Student: How does an antibody grip a surface where prolines and small greasy patches lie among charged side chains? That is the problem at this site on chemosensory protein 12 from Ostrinia furnacalis.

The target sequence: MKFLVVLSAVLAVALARPDSYKTDHDGLDIEGIVNNPEALAKVTACFLEKAPCTPIAAEFKSVLPDATETACSKCTAAQKHMLKLYLLKVRETAPDDLKALKTKYDPDSKHIDALIAAIKDA

The starting Fv, numbered sequentially along each chain: VH: EVQLLESGGGLVQPGGSLRLSCAASGFTISSYYMAWVRQAPGKGLEWVSLLSDKKDLTYYADSVKGRFTISRDNSKNTLFLQMNRLRVEDTAVYFCVRVAITGNPDNVLWGRGTLVTVSS VL: DIQMTQSPSTLSASVGDRVTMTCRASQTVYKYLAWYQQKPGKAPKLLIYQASNLQSGIPSRFSGSGSGTEFTLTISSLQPDDVATYYCQQSFLWYTFGLGTKVEIK

In silico complex, binder last:
Amino acid sequence: MKFLVVLSAVLAVALARPDSYKTDHDGLDIEGIVNNPEALAKVTACFLEKAPCTPIAAEFKSVLPDATETACSKCTAAQKHMLKLYLLKVRETAPDDLKALKTKYDPDSKHIDALIAAIKDA
Amino acid sequence: EVQLLESGGGLVQPGGSLRLSCAASGFTISSYYMAWVRQAPGKGLEWVSLLSDKKDLTYYADSVKGRFTISRDNSKNTLFLQMNRLRVEDTAVYFCVRVAITGNPDNVLWGRGTLVTVSS
Amino acid sequence: DIQMTQSPSTLSASVGDRVTMTCRASQTVYKYLAWYQQKPGKAPKLLIYQASNLQSGIPSRFSGSGSGTEFTLTISSLQPDDVATYYCQQSFLWYTFGLGTKVEIK
Repeated sequence: MKFLVVLSAVLAVALARPDSYKTDHDGLDIEGIVNNPEALAKVTACFLEKAPCTPIAAEFKSVLPDATETACSKCTAAQKHMLKLYLLKVRETAPDDLKALKTKYDPDSKHIDALIAAIKDA
Repeated sequence: EVQLLESGGGLVQPGGSLRLSCAASGFTISSYYMAWVRQAPGKGLEWVSLLSDKKDLTYYADSVKGRFTISRDNSKNTLFLQMNRLRVEDTAVYFCVRVAITGNPDNVLWGRGTLVTVSS
Repeated sequence: DIQMTQSPSTLSASVGDRVTMTCRASQTVYKYLAWYQQKPGKAPKLLIYQASNLQSGIPSRFSGSGSGTEFTLTISSLQPDDVATYYCQQSFLWYTFGLGTKVEIK
């Protein structure tokens, strides 16, 4: 028995939320990780399929295609924040890797603008 | 039954070569990350090499880079470790391991190990 | 590489004692730490994954705690079957084992 006004009734139907990605890592210190050059390089090499993944990197990699295609619509606020900080640090320290990431995950440039808009204020 | 069976260990002189095999049963080896871990007598465990489930991406410990090669043969469901230019410090029991990636503990599986002795 | 330091190297206790051993990482590994049990001539057996999760089939007297750089494995009531060497392993920045804690019965 959800009541809310007419707009809320439309929003209540729209509030059928998509499933979120697993939140096991939402408390992770992303700032510490992206500021560790060895950790950042290994995560990026895993995402680019240039090196095997650690368990933590593998879990994030598994959702990257869907997160890119859906503009992170299944991301929690913490996951949007993590993706934002990761991409900013790669842009700052490894711009060729950022280009390779875009080419691998959004080769037609169909999703990147919506993705950036979805995460920029997270 | 899910299991890993190593073979190919033995006695070899310094500078020699050995090829270790790990036969997998009860699962498809190419669907998992696979690894070799070694243990020198009376010592702790050391990761030697890892092979990914896609693209055959590899990792090697610095102590073995350029000397050891990890590979698999999907038709035989078998993992290999080619060990060249062996040194006395390579003496160890070598374990074949199916690795837990993505936090699924059911992916952890260890073989019984095979002893490699490098000695004059 | 991340160095893992285990203490004590050897631990002697009586059956029924609460046993605690520690693992310290040279830099944070967050919660990406496992504990293994190894008996002589056997492969290691996974006890605890992600610092505190008990692996299926492991007795509930085993527990793990900690995060960051300090971790603890506890056996609430030591049994004869628990005589073994215990290794921690980090999986945050590749894979590194500690040197182990050998547990003995007095």

Tutor: It has to cover the nonpolar patches without stranding the charges. Every structure and outcome here is computed, and nothing is measured. At the start, VH gathers around target Pro52, while VL reaches from target His25 to Lys42 and across to Pro55 and Ile56. Binder residues carry a VH or VL label, and the rest are the target's.

Student: Would VH Tyr59Ser be expected to raise or lower binding?

Tutor: Raise it, most likely. The CDR-H2 tyrosine only grazes Pro52, whereas serine packs against it, perhaps because a small side chain lets the proline settle closer. VL Phe92 loses Ala39 and VL Trp94 loses Pro52, yet this becomes the working design.

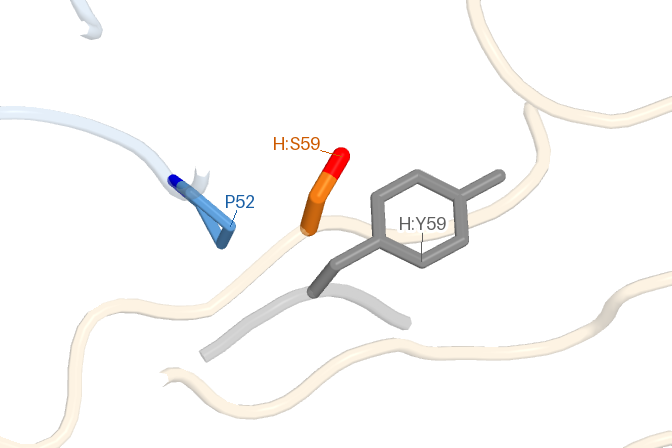
VH Tyr59Ser beside target Pro52, with the old side chain gray, the new one orange and target residues blue. Dashes in these pictures mark polar contacts in a single prediction; a bond that most other predictions lack is treated as absent in the text.

Student: Does combining VL Tyr32Ser, Ser91Lys and Leu93Pro enhance binding?

Tutor: No, predicted binding falls sharply. VL Tyr32 hydrogen-bonds to His25 and lies against Pro55 and Ile56, VL Ser91 touches Pro55, and VL Leu93 meets Ala39 and Lys42. The mutant has no reliable pose, and no single mutation can be blamed.

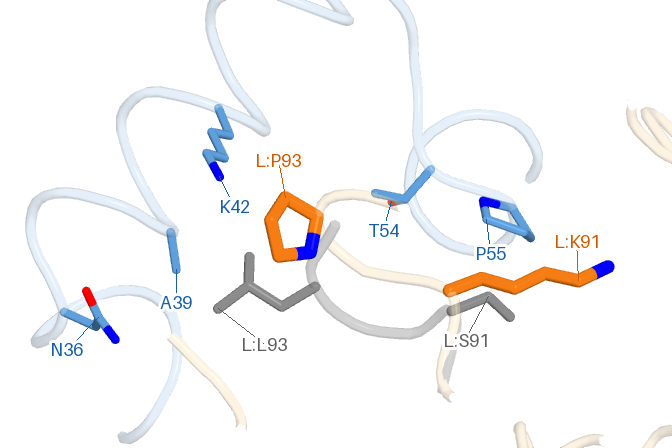
VL Leu93Pro and Ser91Lys laid onto the earlier pose, near target Ala39, Lys42 and Pro55.

Student: Does VH Ser59Val retain less affinity than the working design?

Tutor: Yes, it is predicted to retain less. Valine still meets Pro52, and VL Trp94 even gains Pro52 and Thr54, so the contacts don't explain the drop. Since serine beats both tyrosine and valine, the spot may prefer something small and polar.

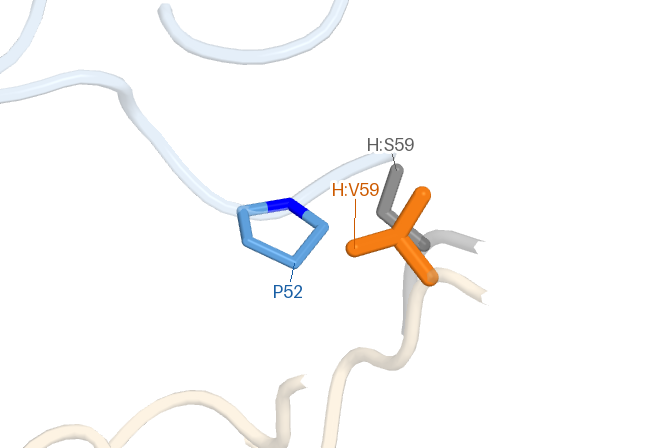
VH Ser59Val next to target Pro52.

Student: Is VH Leu57Tyr a gain or a loss?

Tutor: A large predicted loss. This CDR-H2 leucine lies along the loop from Glu49 to Pro52. With tyrosine, no convincing pose emerges, possibly because the long, rigid ring cannot fit there.

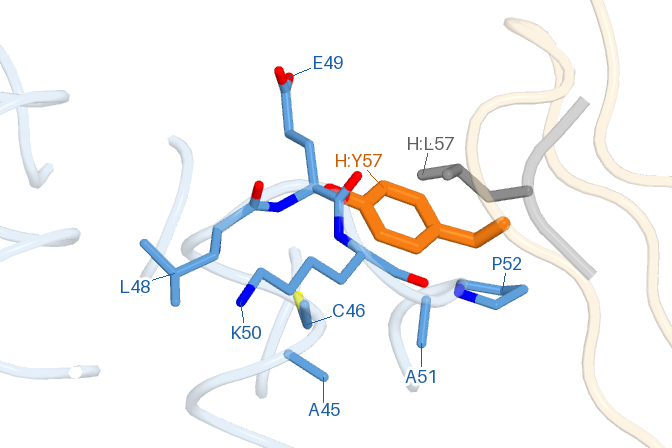
VH Leu57Tyr laid onto the earlier pose, along target Glu49 to Pro52.

Student: Is VL Tyr30Thr worse at binding than the working design?

Tutor: Yes, worse in the model. The CDR-L1 tyrosine rests on Leu28 and Asp29 and hydrogen-bonds to the Asp29 backbone. Threonine keeps a hydroxyl but probably lacks the reach, and the pose becomes uncertain.

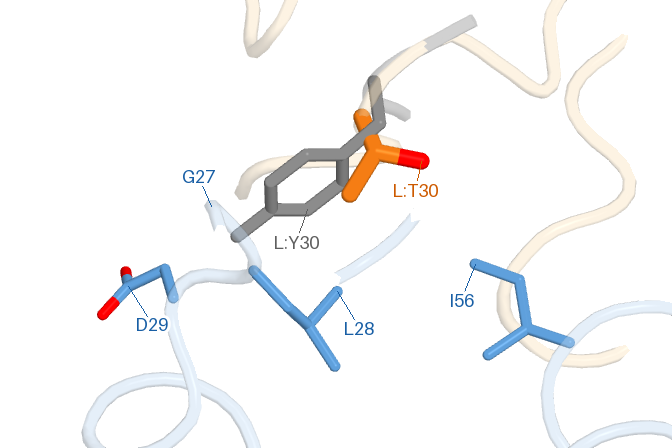
VL Tyr30Thr near target Leu28 and Asp29.

Student: How does VL Tyr30Val affect the thermodynamic favourability of binding?

Tutor: The computed favourability goes far down, again without a dependable pose. Polar or greasy, a short branched side chain seems unable to replace the ring against Leu28 and Asp29.

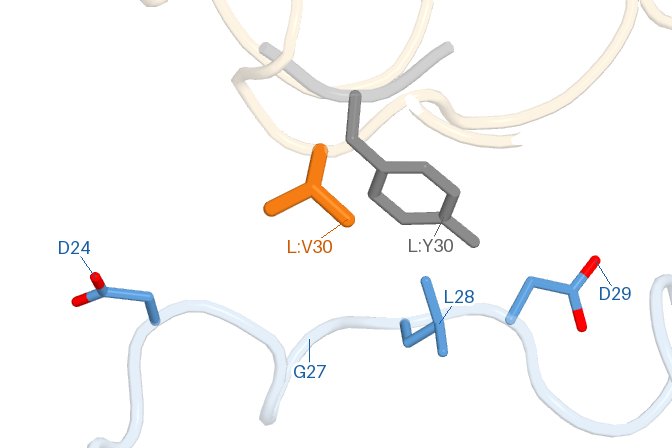
VL Tyr30Val near target Leu28 and Asp29.

Student: Should VH Tyr33Met raise binding or lower it?

Tutor: Lower it greatly, by prediction. This CDR-H1 tyrosine covers Pro52 and Cys53 and hydrogen-bonds to the Cys53 backbone. Methionine offers neither a flat ring nor a hydroxyl, which may be why it yields no trustworthy pose.

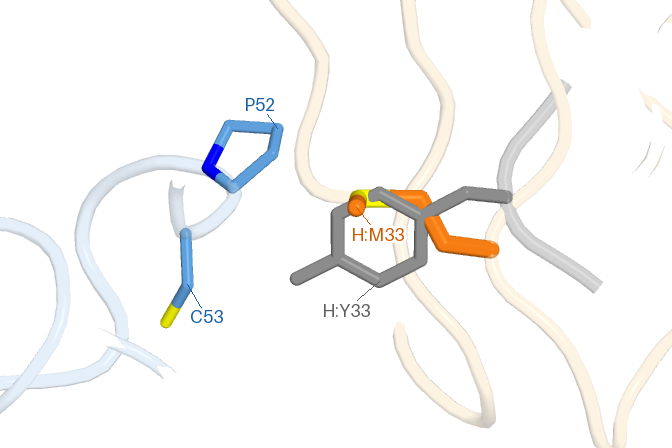
VH Tyr33Met beside target Pro52 and Cys53.

Student: Does VL Trp94Asp enhance binding?

Tutor: Yes, predicted binding improves greatly, and this becomes the working design. The CDR-L3 tryptophan only brushes Lys42 and Thr54. With aspartate the pose shifts, and the new charge lies near Glu38, which should repel it. The contacts don't explain the gain, though shedding a poorly buried ring could help.

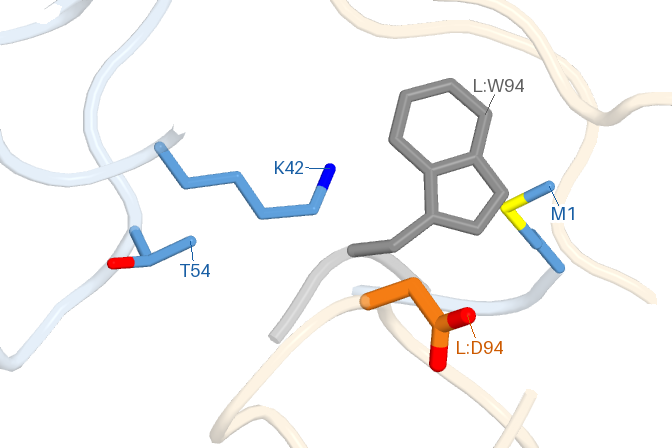
VL Trp94Asp near target Lys42 and Thr54.

Student: Does VH Ser52Leu with VL Leu93Phe and Tyr95His retain less affinity?

Tutor: Yes, far less is expected. In the working design, VH Ser52 skims Pro52, VL Leu93 packs against Glu38 and Ala39, and VL Tyr95 rests on Pro55. The mutant cannot be placed with confidence. Crowding is plausible, but the effects can't be separated.

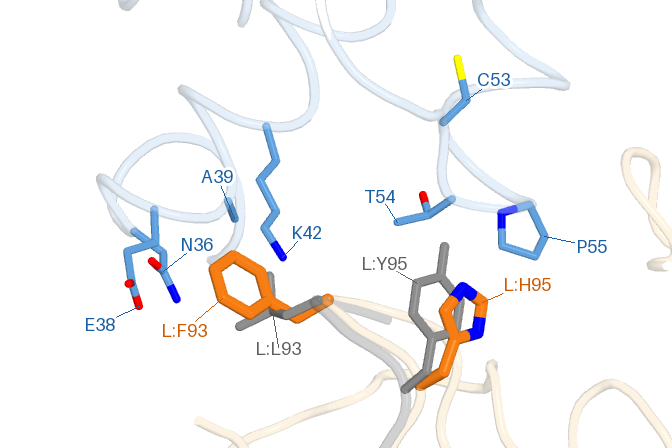
VL Leu93Phe and Tyr95His near target Glu38, Ala39 and Pro55.

Student: Would you call VL Tyr30Arg a gain or a loss?

Tutor: Seemingly a heavy loss, as modelled. The tyrosine now touches Leu28, Asp29 and Ile33. Arginine keeps the first two but loses Ile33 as the pose shifts, and forms no salt bridge with Asp29. With threonine and valine also losing, the ring itself seems to matter.

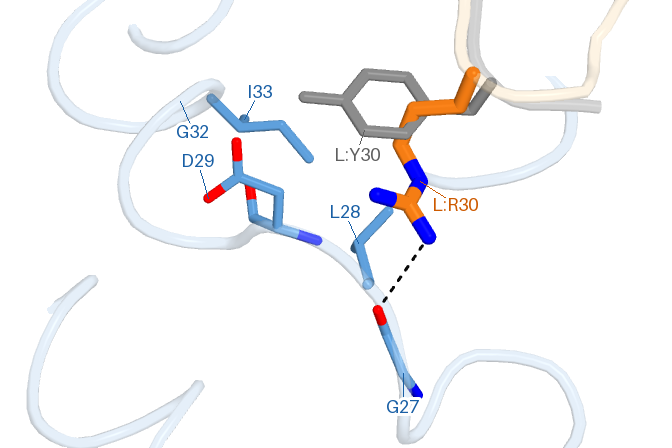
VL Tyr30Arg beside target Leu28, Asp29 and Ile33.

Student: Is the mutant with VH Ala100Pro, VH Gly103Glu and VL Tyr95Leu a worse binder?

Tutor: Yes, it is predicted to be worse. Neither CDR-H3 position holds a steady contact before or after. VL Leu95 loses the tyrosine's contact with Pro55, and in the shifted pose VL Tyr32 leaves Pro55 too, although VL Tyr30 gains a hydrogen bond to Asp29. Uncovering Pro55 may be the cost, but the CDR-H3 mutations could also alter their loop.

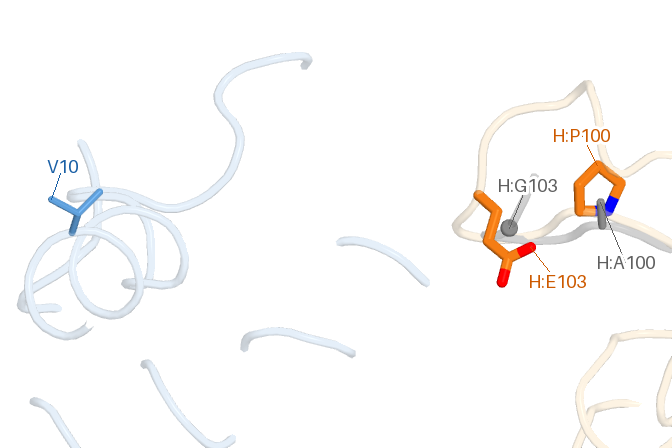
VH Gly103Glu and Ala100Pro, with target Val10.

Student: What do VH Lys55Ile, VH Thr102Tyr and VL Leu93Gln together do to the favourability of binding?

Tutor: It drops steeply in the prediction. VH Ile55 gives up the lysine's salt bridge to Glu49, while VH Tyr102 meets Ala58 as threonine does. VL Gln93 trades Ala39 for hydrogen bonds with Glu38 and Lys42, and VL Asp94 pairs with Lys42. But the pose moves, taking VH Leu57 off Lys50 and VL Tyr32 off Pro55. The new polar contacts apparently don't repay these losses.

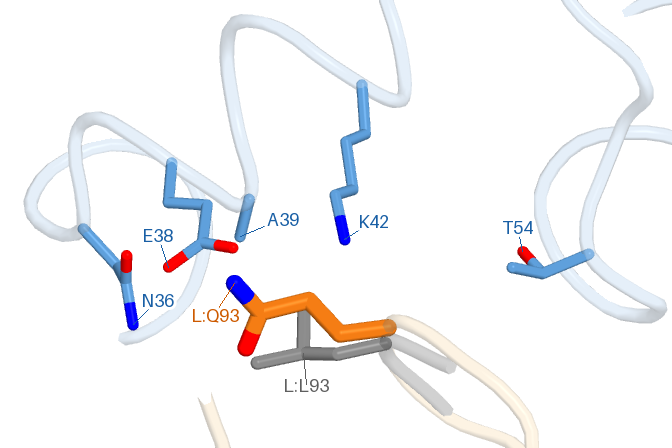
VL Leu93Gln near target Glu38, Ala39 and Lys42.

Student: Would you expect VL Asp94Ile to raise or lower binding?

Tutor: Lower it, and by a lot, the model suggests. Isoleucine removes the like charge near Glu38, yet leaves no credible pose. Aspartate beats both tryptophan and isoleucine, so this position may suit a small polar or acidic group, perhaps helped by nearby Lys42.

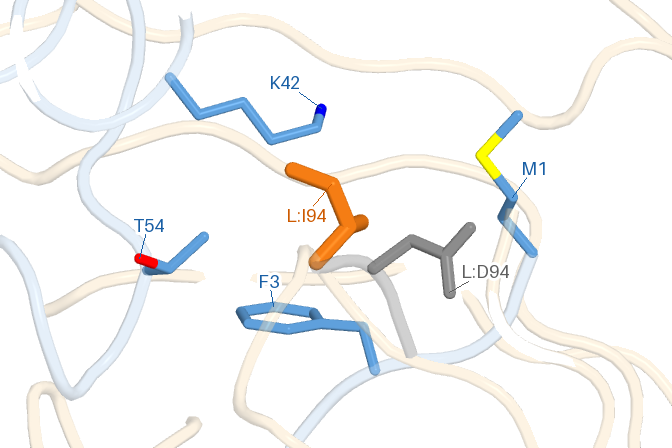
VL Asp94Ile laid onto the earlier pose, near target Lys42 and Thr54.

Student: Do VH Leu50Thr, VH Ala100Leu and VL Tyr95Phe together enhance binding?

Tutor: Yes, they enhance predicted binding, and all three enter the working design. VH Thr50 keeps the leucine's contact with Pro52, VH Leu100 just reaches Pro55, which alanine does not, and VL Phe95 keeps a ring on Pro55. The pose shifts, and VL Asp1 gains a backbone hydrogen bond with Glu38. The prolines may sit more snugly, but the credit belongs to the set.

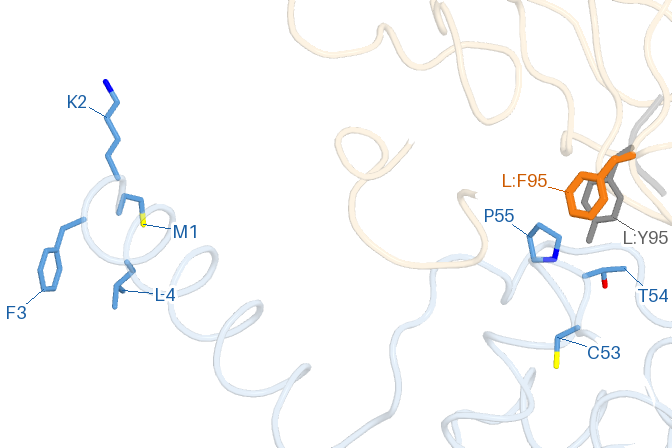
VL Tyr95Phe near target Cys53, Thr54 and Pro55.

Student: Does combining VH Leu57Gly, Leu100Ala and Pro105Gly leave less affinity?

Tutor: Yes, much less, as computed. VH Gly57 only skims Ala51 and Pro52, where leucine covers Glu49 through Pro52. VH Ala100 and VL Phe95 both lose Pro55, and VH position 105 makes no steady contact either way. VL Tyr30 regains a hydrogen bond to Asp29, but lost packing and looser loops probably outweigh it.

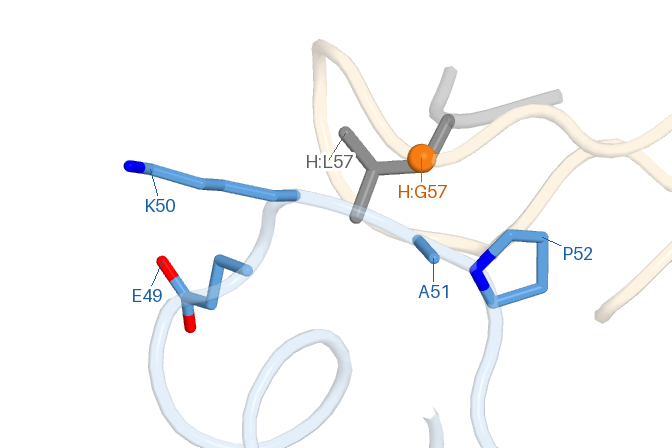
VH Leu57Gly along target Glu49 to Pro52.

Student: Is VH Tyr33Gln with VL Tyr30Gly and Tyr32Trp a gain or a loss?

Tutor: A large loss, going by the prediction. VH Gln33 keeps the hydrogen bond to Cys53 but not the packing on it or Pro52. VL Gly30 lets go of Leu28, Asp29 and Ile33. VL Trp32 touches His25 and Ile56, but loses the His25 hydrogen bond and Pro55. VL Phe92 and Leu93 also shed packing, despite new polar links from VL Phe92 to Thr54 and VL Asp94 to Lys42. Lost aromatic cover is a likely cause, though no mutation is isolated.

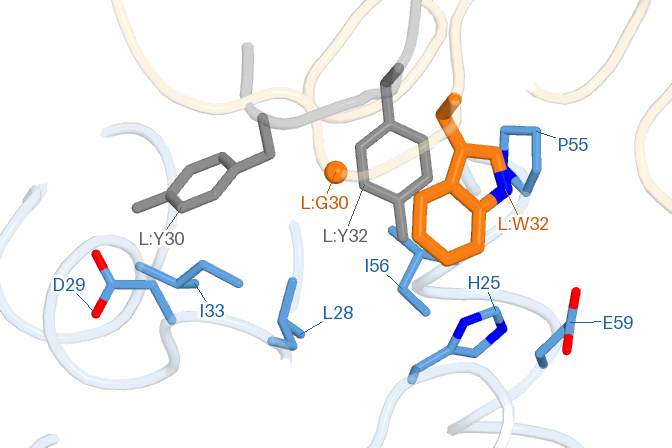
VL Tyr32Trp and Tyr30Gly near target His25, Leu28, Asp29, Pro55 and Ile56.

Student: Which design comes out best overall?

Tutor: The one carrying VH Leu50Thr, Tyr59Ser and Ala100Leu with VL Trp94Asp and Tyr95Phe. It is predicted to bind far better than the start, with a confidently modelled interface.

Its sequence: VH: EVQLLESGGGLVQPGGSLRLSCAASGFTISSYYMAWVRQAPGKGLEWVSTLSDKKDLTSYADSVKGRFTISRDNSKNTLFLQMNRLRVEDTAVYFCVRVLITGNPDNVLWGRGTLVTVSS VL: DIQMTQSPSTLSASVGDRVTMTCRASQTVYKYLAWYQQKPGKAPKLLIYQASNLQSGIPSRFSGSGSGTEFTLTISSLQPDDVATYYCQQSFLDFTFGLGTKVEIK

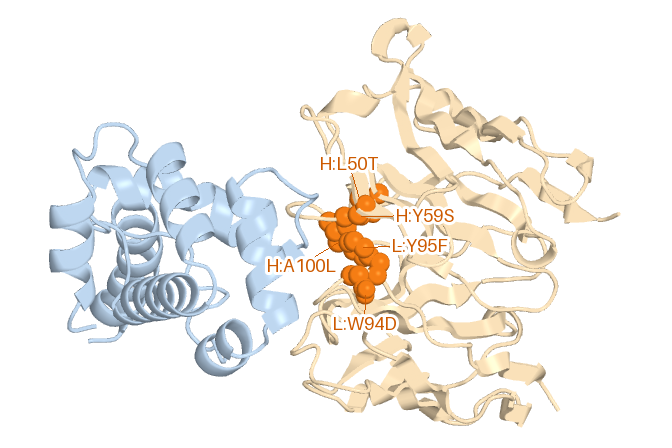
The final complex, with the target pale blue, the binder pale orange and side chains that differ from the start as orange spheres.

Student: So what does this target want from a binder?

Tutor: The predictions favor close cover of its prolines. Around Pro52, that means tyrosine at VH 33, leucine at VH 57 and a small serine at VH 59. Around Pro55, they favor keeping VL Tyr32, which also hydrogen-bonds to His25, and a ring at VL 95, though that evidence comes from combined mutations. The same caution applies to VH Thr50, VH Leu100, VL Leu93 and the salt bridge from VH Lys55 to Glu49.

They also favor tyrosine at VL 30, against Leu28, Asp29 and Ile33, and aspartate at VL 94. They argue against replacing the tyrosines at VH 33 or VL 30, enlarging VH 57, putting greasy side chains at VH 59 or VL 94, and trading established packing for extra polar contacts.